The target was a PRC-barrel domain-containing protein from Micromonosporaceae.

Target sequence: MSTYSGDLVGRALHARDNRPAGRITAVYHYPVVMCAPAGAVAVSSGLLRRSRLVDLQDADVVDGVLTVPHDRDTIRRAPHAGLGGGGTLSEPDAAKVREHYRSAAQPV

Starting nanobody (VHH), numbered sequentially along the chain: EVQLVESGGRLVRTGGSLRLSCAASGFTYDILQMGWFRQAPGKEREVVAAISVVIDTTTHASFVKGRFTISRDNAKNTVYLQMNSLKPEDTAVYYCAATSTIGWMGPEAYKYWGQGTQVTVSS

Folding the sequences together gives this model.
């Protein structure tokens, strides 16, 4: 049963354009050495689709739905979640996720 | 309805320690992060520390330099600020706040506020 503090798994996630991006399947922390204030979630957009990692920096709740400041296309191109069901990402995996969303936020 | 009540502020001597508490009630699924802020007379309110209540990630302002630690008690729905090695410049009203946004943010991003608790650090 969900609590106030914490059951992100199963919640819907929307992209910046308020378009559905999928449902959260796992929660990940970044390694402490990266000094990151937020974590990431694995998001599945369908039964036959592999989960993508989504950075939660600057996420907000809009009309009761968790919304991230990333385009839906950016999420669809993000690194896949690993085989684990959550936990702390390895340093290389966390770096990939952080760089993916950082580079997408700086259009050329 | 979300209500936040701070406690623990008092007069202490330089070098002393305090633990501030923030009791939260009426908490909703929309609240993702809580934080501590402070405001000294004549200064703007500034973020001291923040904790994601959904991920349990904490962040602290650089000016605390390891002296302050934010934490929470899951069972009591309470957030704390442990303040060590206090200095006169830490004198301020300390506020607990809650928001639906995750990240390192200023006071404009926080939706719910407590009334504040006074911390005074004497020489």
């Amino acid at each position: 049963m969900s609590t106030y503090s914490g059951d992100l798994v199963g919640r819907a996630l929307h992209a910046r354009d308020n378009r559905p991006a999928g449902r959260i399947t796992a929660v990940y922390h970044y390694p402490v050495v990266m000094c990151a204030p937020a974590g990431a979630v694995a998001v599945s957009s369908g039964l036959l689709r592999r989960s993508r990692l989504v950075d939660l920096q600057d996420a907000d709740v809009v009309d009761g739905v968790l919304t991230v400041p990333h385009d839906r296309d950016t999420i669809r191109r993000a690194p896949h979640a690993g085989l684990g069901g959550g936990g702390t990402l390895s340093e290389p995996d966390a770096a990939k996720v952080r760089e993916h969303y950082r580079s997408a936020a700086q259009p050329v | 309805e979300v209500q936040l009540v701070e406690s623990g502020g008092r007069l202490v001597r330089t070098g002393g320690s305090l633990r501030l508490s923030c009791a939260a009630s009426g908490f909703t699924y929309d609240i993702l992060q809580m934080g501590w802020f402070r405001q000294a007379p004549g200064k703007e309110r500034e973020v001291v520390a923040a904790i994601s209540v959904v991920i349990d990630t904490t962040t602290h302002a650089s000016f605390v330099k390891g002296r302050f630690t934010i934490s929470r008690d899951n069972a009591k729905n309470t957030v704390y600020l442990q303040m060590n090695s206090l200095k006169p410049e830490d004198t301020a009203v300390y506020y607990c706040a809650a928001t639906s946004t995750i990240g390192w943010m200023g006071p404009e991003a926080y939706k719910y506020w407590g009334q504040g608790t006074q911390v005074t650090v004497s020489s």

All structures and effects on binding described here were computed, not measured.

## Round 1: Phe27 and Val53

Mutating the binder's Phe27 to Trp in CDR1 and Val53 to Gln in CDR2 lowered predicted affinity relative to the starting design. Phe27 had rested against target Tyr4, while Val53 had only grazed target Ser5. The variant could not be placed reliably on the target, and the effects of the two mutations could not be separated.

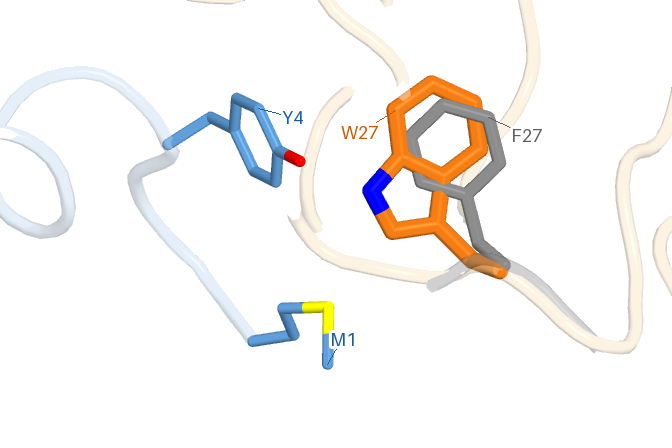
Binder Phe27 to Trp, with the old side chain in gray, the new one in orange, and target Met1 and Tyr4 in blue. Each close-up shows one of several predicted models, with close polar atoms joined by dashes; only those that persist from model to model count as bonds in the text.

## Round 2: Tyr29

Tyr29 to Val in CDR1 left predicted binding about the same and was not kept. The tyrosine had made glancing contact with target Tyr4 and Arg11, and valine retained only the touch on Arg11. The aromatic ring apparently contributed little at this edge of the interface.

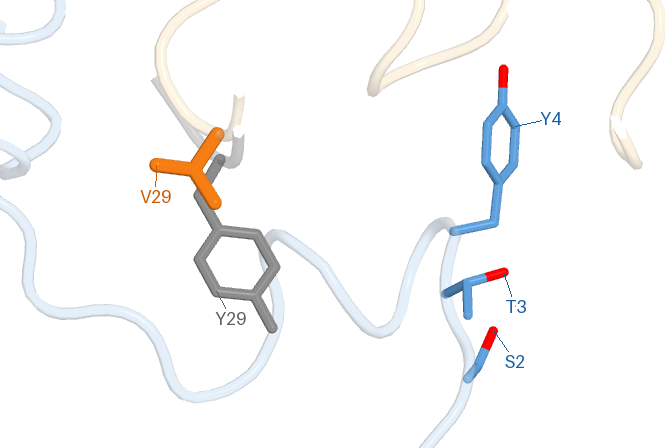
Binder Tyr29 to Val, shown with target Ser2, Thr3 and Tyr4.

## Round 3: Val54

With Val54 to Leu in CDR2, the nanobody was predicted to bind more weakly. Valine had nestled against target Gly6 and Leu8, whereas the leucine variant had no dependable binding geometry. Both residues are hydrophobic, so the longer side chain may have been a poor fit this close to the target backbone.

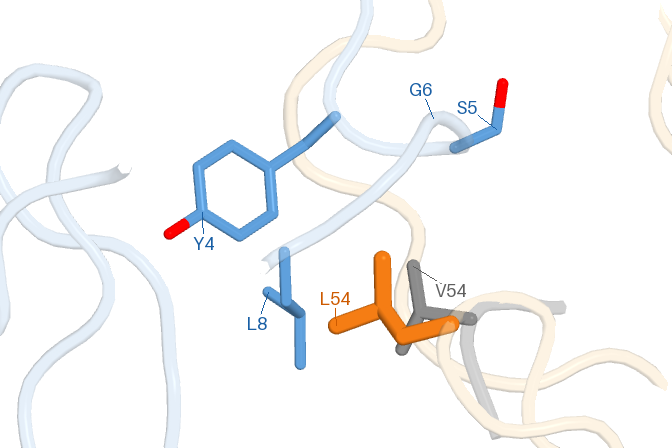
Binder Val54 to Leu, shown with target Tyr4, Ser5, Gly6 and Leu8.

## Round 4: Leu32 and Ile55

Leu32 to Ile in CDR1, combined with Ile55 to Asn in CDR2, was predicted to bind far worse. Leu32 had contacted target Val61, and Ile55 had lain against target His29 and Leu56, with a hydrogen bond from its backbone to His29. No trustworthy complex was obtained. Altered branching at position 32, lost hydrophobic surface at position 55, or both could have been responsible.

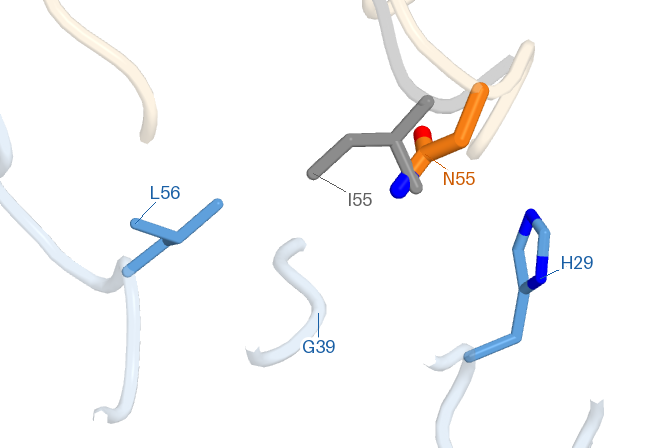
Binder Ile55 to Asn, with the variant laid onto the earlier design's pose beside target His29, Gly39 and Leu56.

## Round 5: Ser100 and Gly103

The CDR3 mutations Ser100 to Val and Gly103 to Lys were together expected to hurt binding. Ser100 had hydrogen-bonded to target Asp60 and paired its backbone with that of target Val61, while Gly103 had just reached target Gln57. The variant's placement was uncertain. Valine lacks a hydroxyl and lysine adds a long side chain where there was none, so either was a plausible cause.

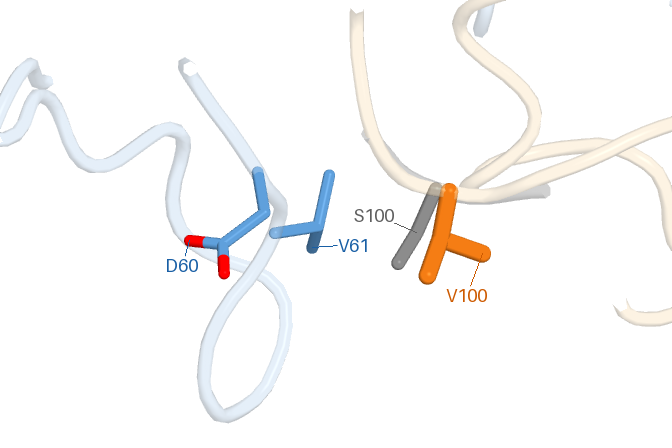
Binder Ser100 to Val, shown with target Asp60 and Val61.

## Round 6: Asp30

Asp30 to Ile in CDR1 was inferior by the score, so the starting design remained the running best. Asp30 had leaned on target Val61. A hydrophobic replacement might seem suited to that neighbour, but the variant gave no reliable structure of the complex, and the contacts did not explain the loss.

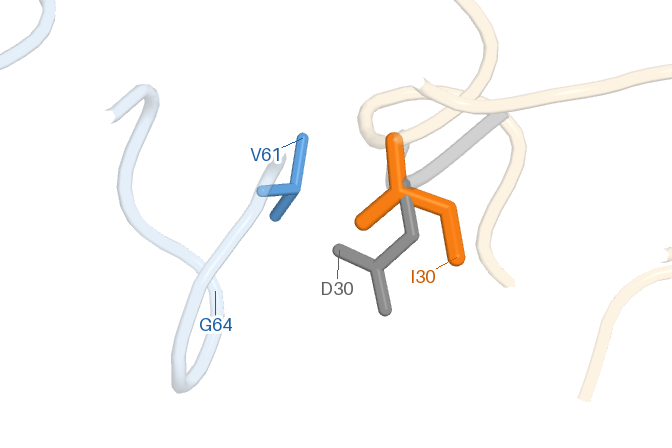
Binder Asp30 to Ile, shown with target Val61 and Gly64.

## Round 7: Ser100 and Met105

A variant carrying Ser100 to Thr and Met105 to Ile in CDR3 was predicted to bind more tightly and became the running best. Threonine, which retains a hydroxyl, kept the hydrogen bond to target Asp60 and the backbone pairing with target Val61. Neither residue at position 105 touched the target consistently.

Nearby, binder Thr101 shifted its packing from target Asp58 to Asp60, and binder Ile102 settled against target Ala59. Binder Ile55 and Thr59 lost contact with target Leu56 and Pro37, respectively. CDR3 may have become better seated, although neither mutation could be credited alone.

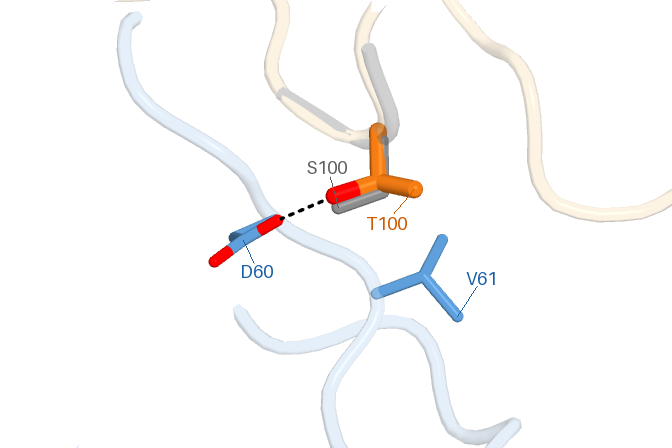
Binder Ser100 to Thr, shown with target Asp60 and Val61.

## Round 8: Trp104

Predicted affinity rose sharply with Trp104 to Asn in CDR3, and the mutation was carried forward. Both residues only skimmed target Gln57 and Asp58, although elsewhere binder Ile55 gained contact with target Gly39. The contacts did not account for so large an effect. A small polar residue may have suited the loop's shape or its polar surroundings better than a bulky indole.

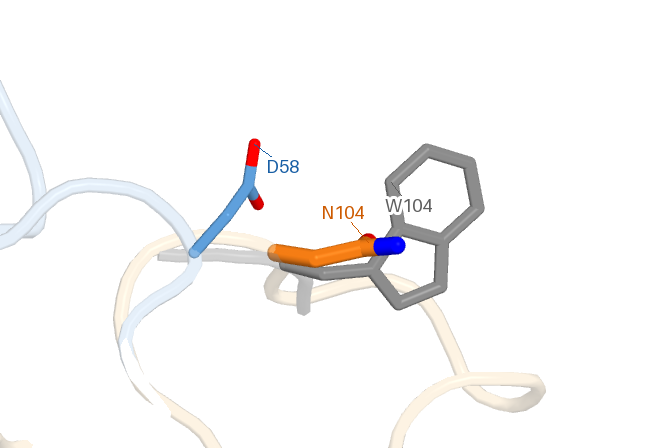
Binder Trp104 to Asn, shown with target Asp58.

## Round 9: Leu32

Leu32 to Arg was predicted to bind far more weakly than the running best. Leucine had sat against target Val61, whereas arginine scarcely reached target Leu8 and Val61. Binder Thr100 lost its backbone bond with target Val61, and binder Thr57 left target Pro37. A new hydrogen bond from binder Tyr29 to target Arg11 did not compensate. The long, charged side chain probably fitted this hydrophobic patch poorly and disturbed the adjoining CDR3.

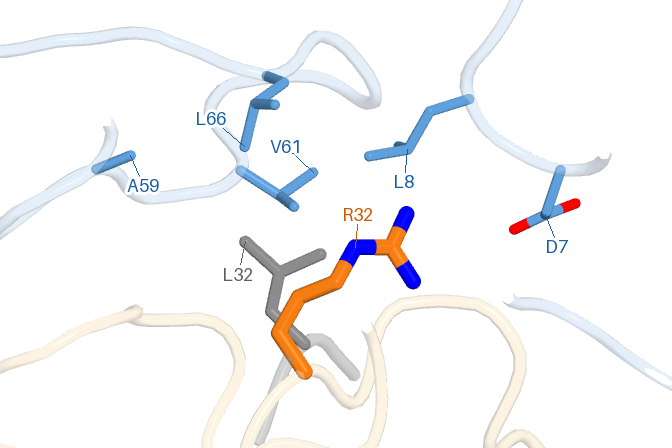
Binder Leu32 to Arg, shown with target Asp7, Leu8, Ala59, Val61 and Leu66.

## Round 10: Ile55 and Ile102

Ile55 to Tyr in CDR2 and Ile102 to Met in CDR3 together made no appreciable difference to predicted affinity, and the running best was retained. Tyrosine preserved the contacts with target Val27, His29, Gly39 and Leu56, added target Tyr28 and Ala38, and hydrogen-bonded to the backbone of target Ala40. Methionine kept the packing against target Ala38 and Leu56 and the backbone bonds with target Asp58 and Ala59, but no longer packed against Ala59.

Among other shifts, binder Lys111 formed a salt bridge with target Asp60. The added contacts brought no net predicted benefit, though opposing effects of the two mutations could not be excluded.

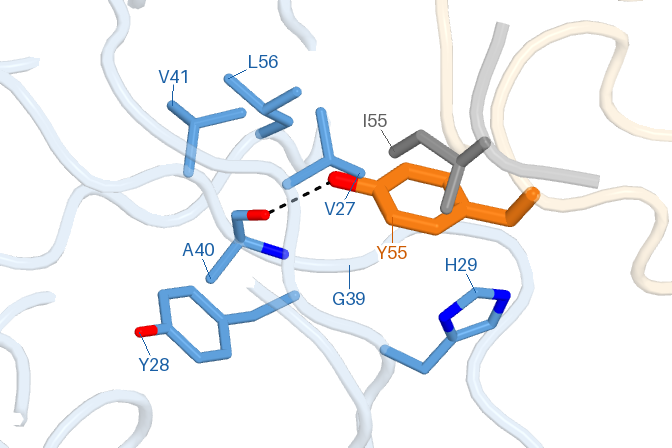
Binder Ile55 to Tyr, shown with target Val27, Tyr28, His29, Gly39, Ala40, Val41 and Leu56.

## Round 11: Asn104

Predicted affinity fell with Asn104 to Pro. Proline pressed against target Asp58, which asparagine had only brushed, but the neighbouring binder Gly103 lost the hydrogen bond from its backbone to target Gln57. The ring's restriction of the backbone may have cost more than the closer contact returned.

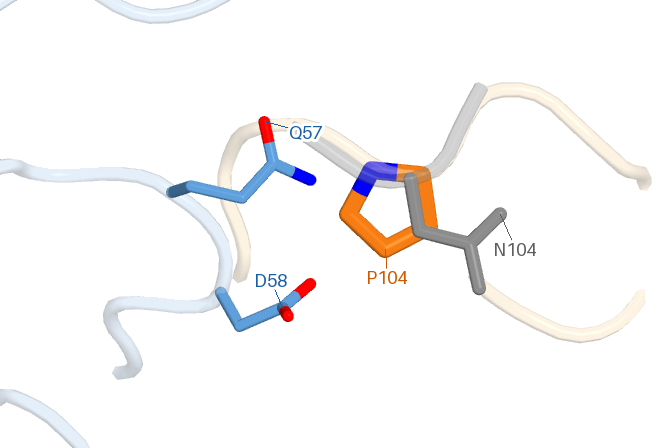
Binder Asn104 to Pro, shown with target Gln57 and Asp58.

## Round 12: Tyr29

Tyr29 to Ser was about level with the running best by the score and was not adopted. In this background the tyrosine lay against target Arg11, and serine made only marginal contact with it. As with valine in round 2, the ring appeared dispensable.

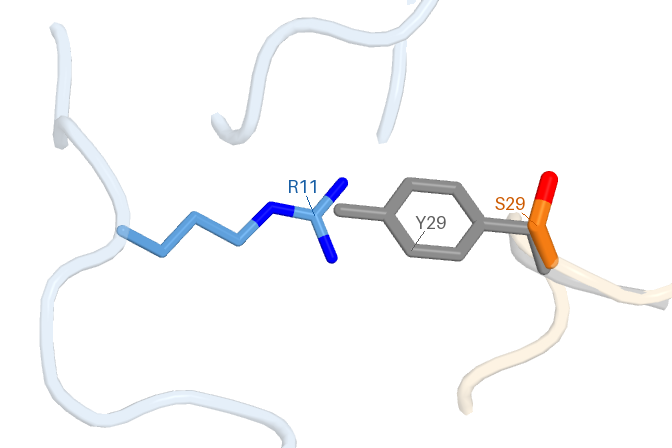
Binder Tyr29 to Ser, shown with target Arg11.

## Round 13: Ser52

The CDR2 mutation Ser52 to Gln was expected neither to help nor to hurt, and it was set aside. Serine had hardly reached target Pro37, whereas glutamine hydrogen-bonded to its backbone. Meanwhile, binder Ile55 traded packing against target His29 and Gly39 for Ala38, and binder Thr57 lost target Pro37. These rearrangements may have offset the new bond.

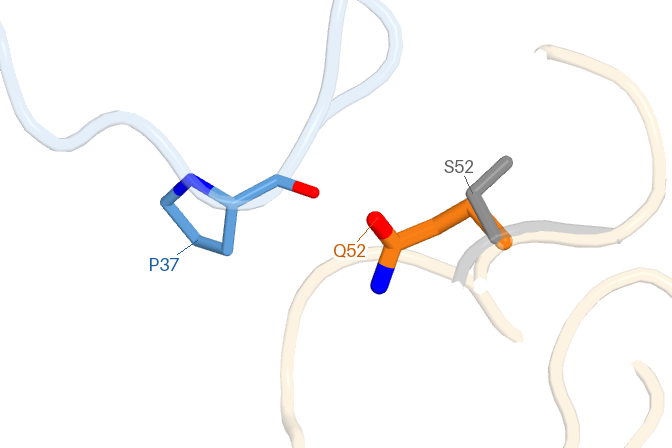
Binder Ser52 to Gln, shown with target Pro37.

## Round 14: Thr101

Thr101 to Ile in CDR3 was predicted to bind about as well as the running best, which stayed in place. Both side chains rested on target Asp60, and in the variant binder Lys111 formed a salt bridge with that aspartate. The hydroxyl at position 101 seemed unnecessary in this background, with either β-branched residue serving.

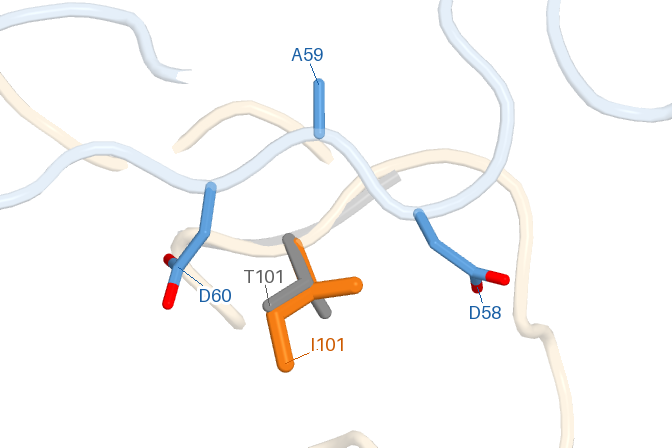
Binder Thr101 to Ile, shown with target Asp58, Ala59 and Asp60.

## Round 15: Gly103

Gly103 to Gln caused a steep fall in predicted affinity. The glycine backbone had hydrogen-bonded to target Gln57, whereas glutamine lay against target Asp58 instead. Binder Ile55 and Ile102 lost packing against target His29 and Ala59, respectively, while binder Leu32 and Thr59 gained it against target Asp60 and Pro37. The loop probably needed glycine's small size or backbone freedom, a reading consistent with round 5.

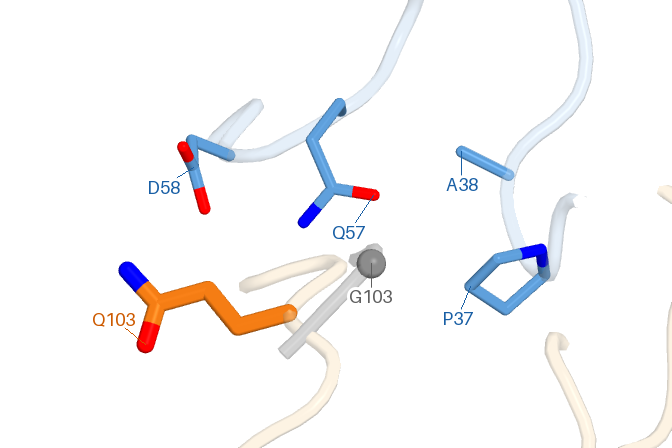
Binder Gly103 to Gln, shown with target Pro37, Ala38, Gln57 and Asp58.

## Round 16: Ser52 and Ile102

Ser52 to Ala together with Ile102 to Met was predicted to bind better, and both mutations entered the running best. Alanine, like serine, only grazed target Pro37. Methionine again kept the contacts with target Ala38 and Leu56 and the backbone bonds with target Asp58 and Ala59, while packing against Ala59 passed to binder Leu32. Binder Ile55 moved its packing from target His29 to Ala38, and the binder's framework Arg72 met target Tyr4.

Methionine had given no net gain alongside binder Tyr55 in round 10, but neither of the present mutations was tested alone. The gain could be assigned only to the pair, perhaps through small adjustments across the interface.

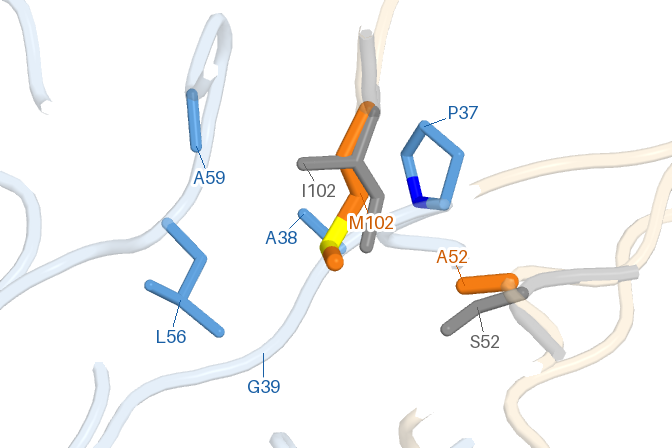
Binder Ile102 to Met and Ser52 to Ala, shown with target Pro37, Ala38, Gly39, Leu56 and Ala59.

## Round 17: Asp30 and Gly103

The combination of Asp30 to Pro and Gly103 to Ile was far inferior by the score and was discarded. Asp30 had contacted target Val61, and the Gly103 backbone had bonded to target Gln57, but the variant could not be positioned with confidence. Proline may have distorted CDR1, and isoleucine may have crowded CDR3. Single mutations at each position had already lowered predicted affinity, so either could have contributed.

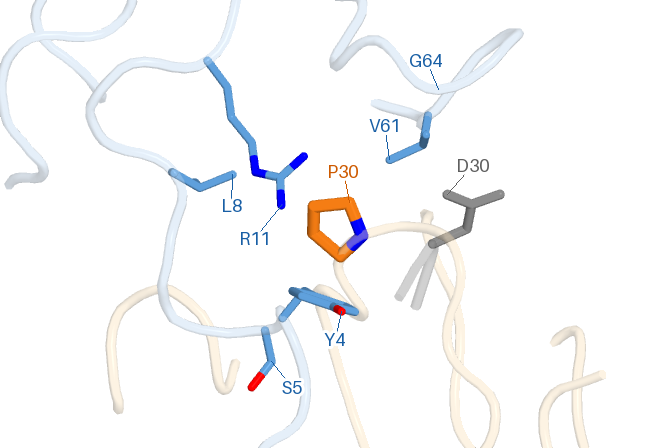
Binder Asp30 to Pro, shown with target Tyr4, Ser5, Leu8, Arg11, Val61 and Gly64.

## Final design

The highest-ranked variant in the series was that of round 16, carrying Ser52 to Ala, Ser100 to Thr, Ile102 to Met, Trp104 to Asn and Met105 to Ile. It was predicted to bind far more tightly than the starting design, and its interface was modelled with confidence.

Final sequence: EVQLVESGGRLVRTGGSLRLSCAASGFTYDILQMGWFRQAPGKEREVVAAIAVVIDTTTHASFVKGRFTISRDNAKNTVYLQMNSLKPEDTAVYYCAATTTMGNIGPEAYKYWGQGTQVTVSS

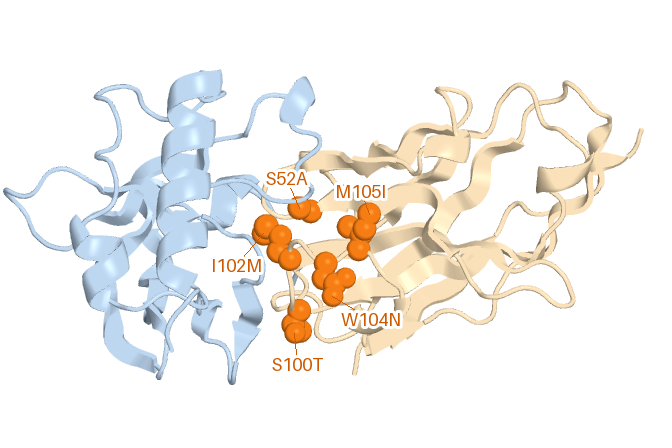
The whole final complex, with the target in pale blue, the binder in pale orange and the side chains that differ from the start as orange spheres.

## What the predictions favored

The predictions favored a CDR3 whose backbone hydrogen-bonded along target residues 57 to 61, with binder Thr100 joined to target Val61, binder Met102 to target Asp58 and Ala59, and binder Gly103 to target Gln57. The preferred loop had a hydroxyl at position 100 for target Asp60, a hydrophobic side chain at 102 for target Ala38 and Leu56, and glycine at 103. At 104, asparagine was favored over proline and strongly over tryptophan, despite making little direct contact.

Hydrophobic binder residues flanked this loop. Leu32 covered target Ala59, Asp60, Val61 and Leu66. Binder Val54 met target Leu8 and paired its backbone with target Ser5, while binder Ile55 lay against target Val27 and Ala38 and bonded through its backbone to target His29. Binder positions 29 and 101 tolerated the replacements tried, and added hydrogen bonds from positions 52 and 55 came with no net predicted gain.

The predictions argued against replacing the binder's Gly103, putting arginine at 32, lengthening Val54 to Leu or changing Asp30 to Ile. Asparagine at 55, valine at 100 and proline at 30 were also suspect, although each was tested only alongside another mutation.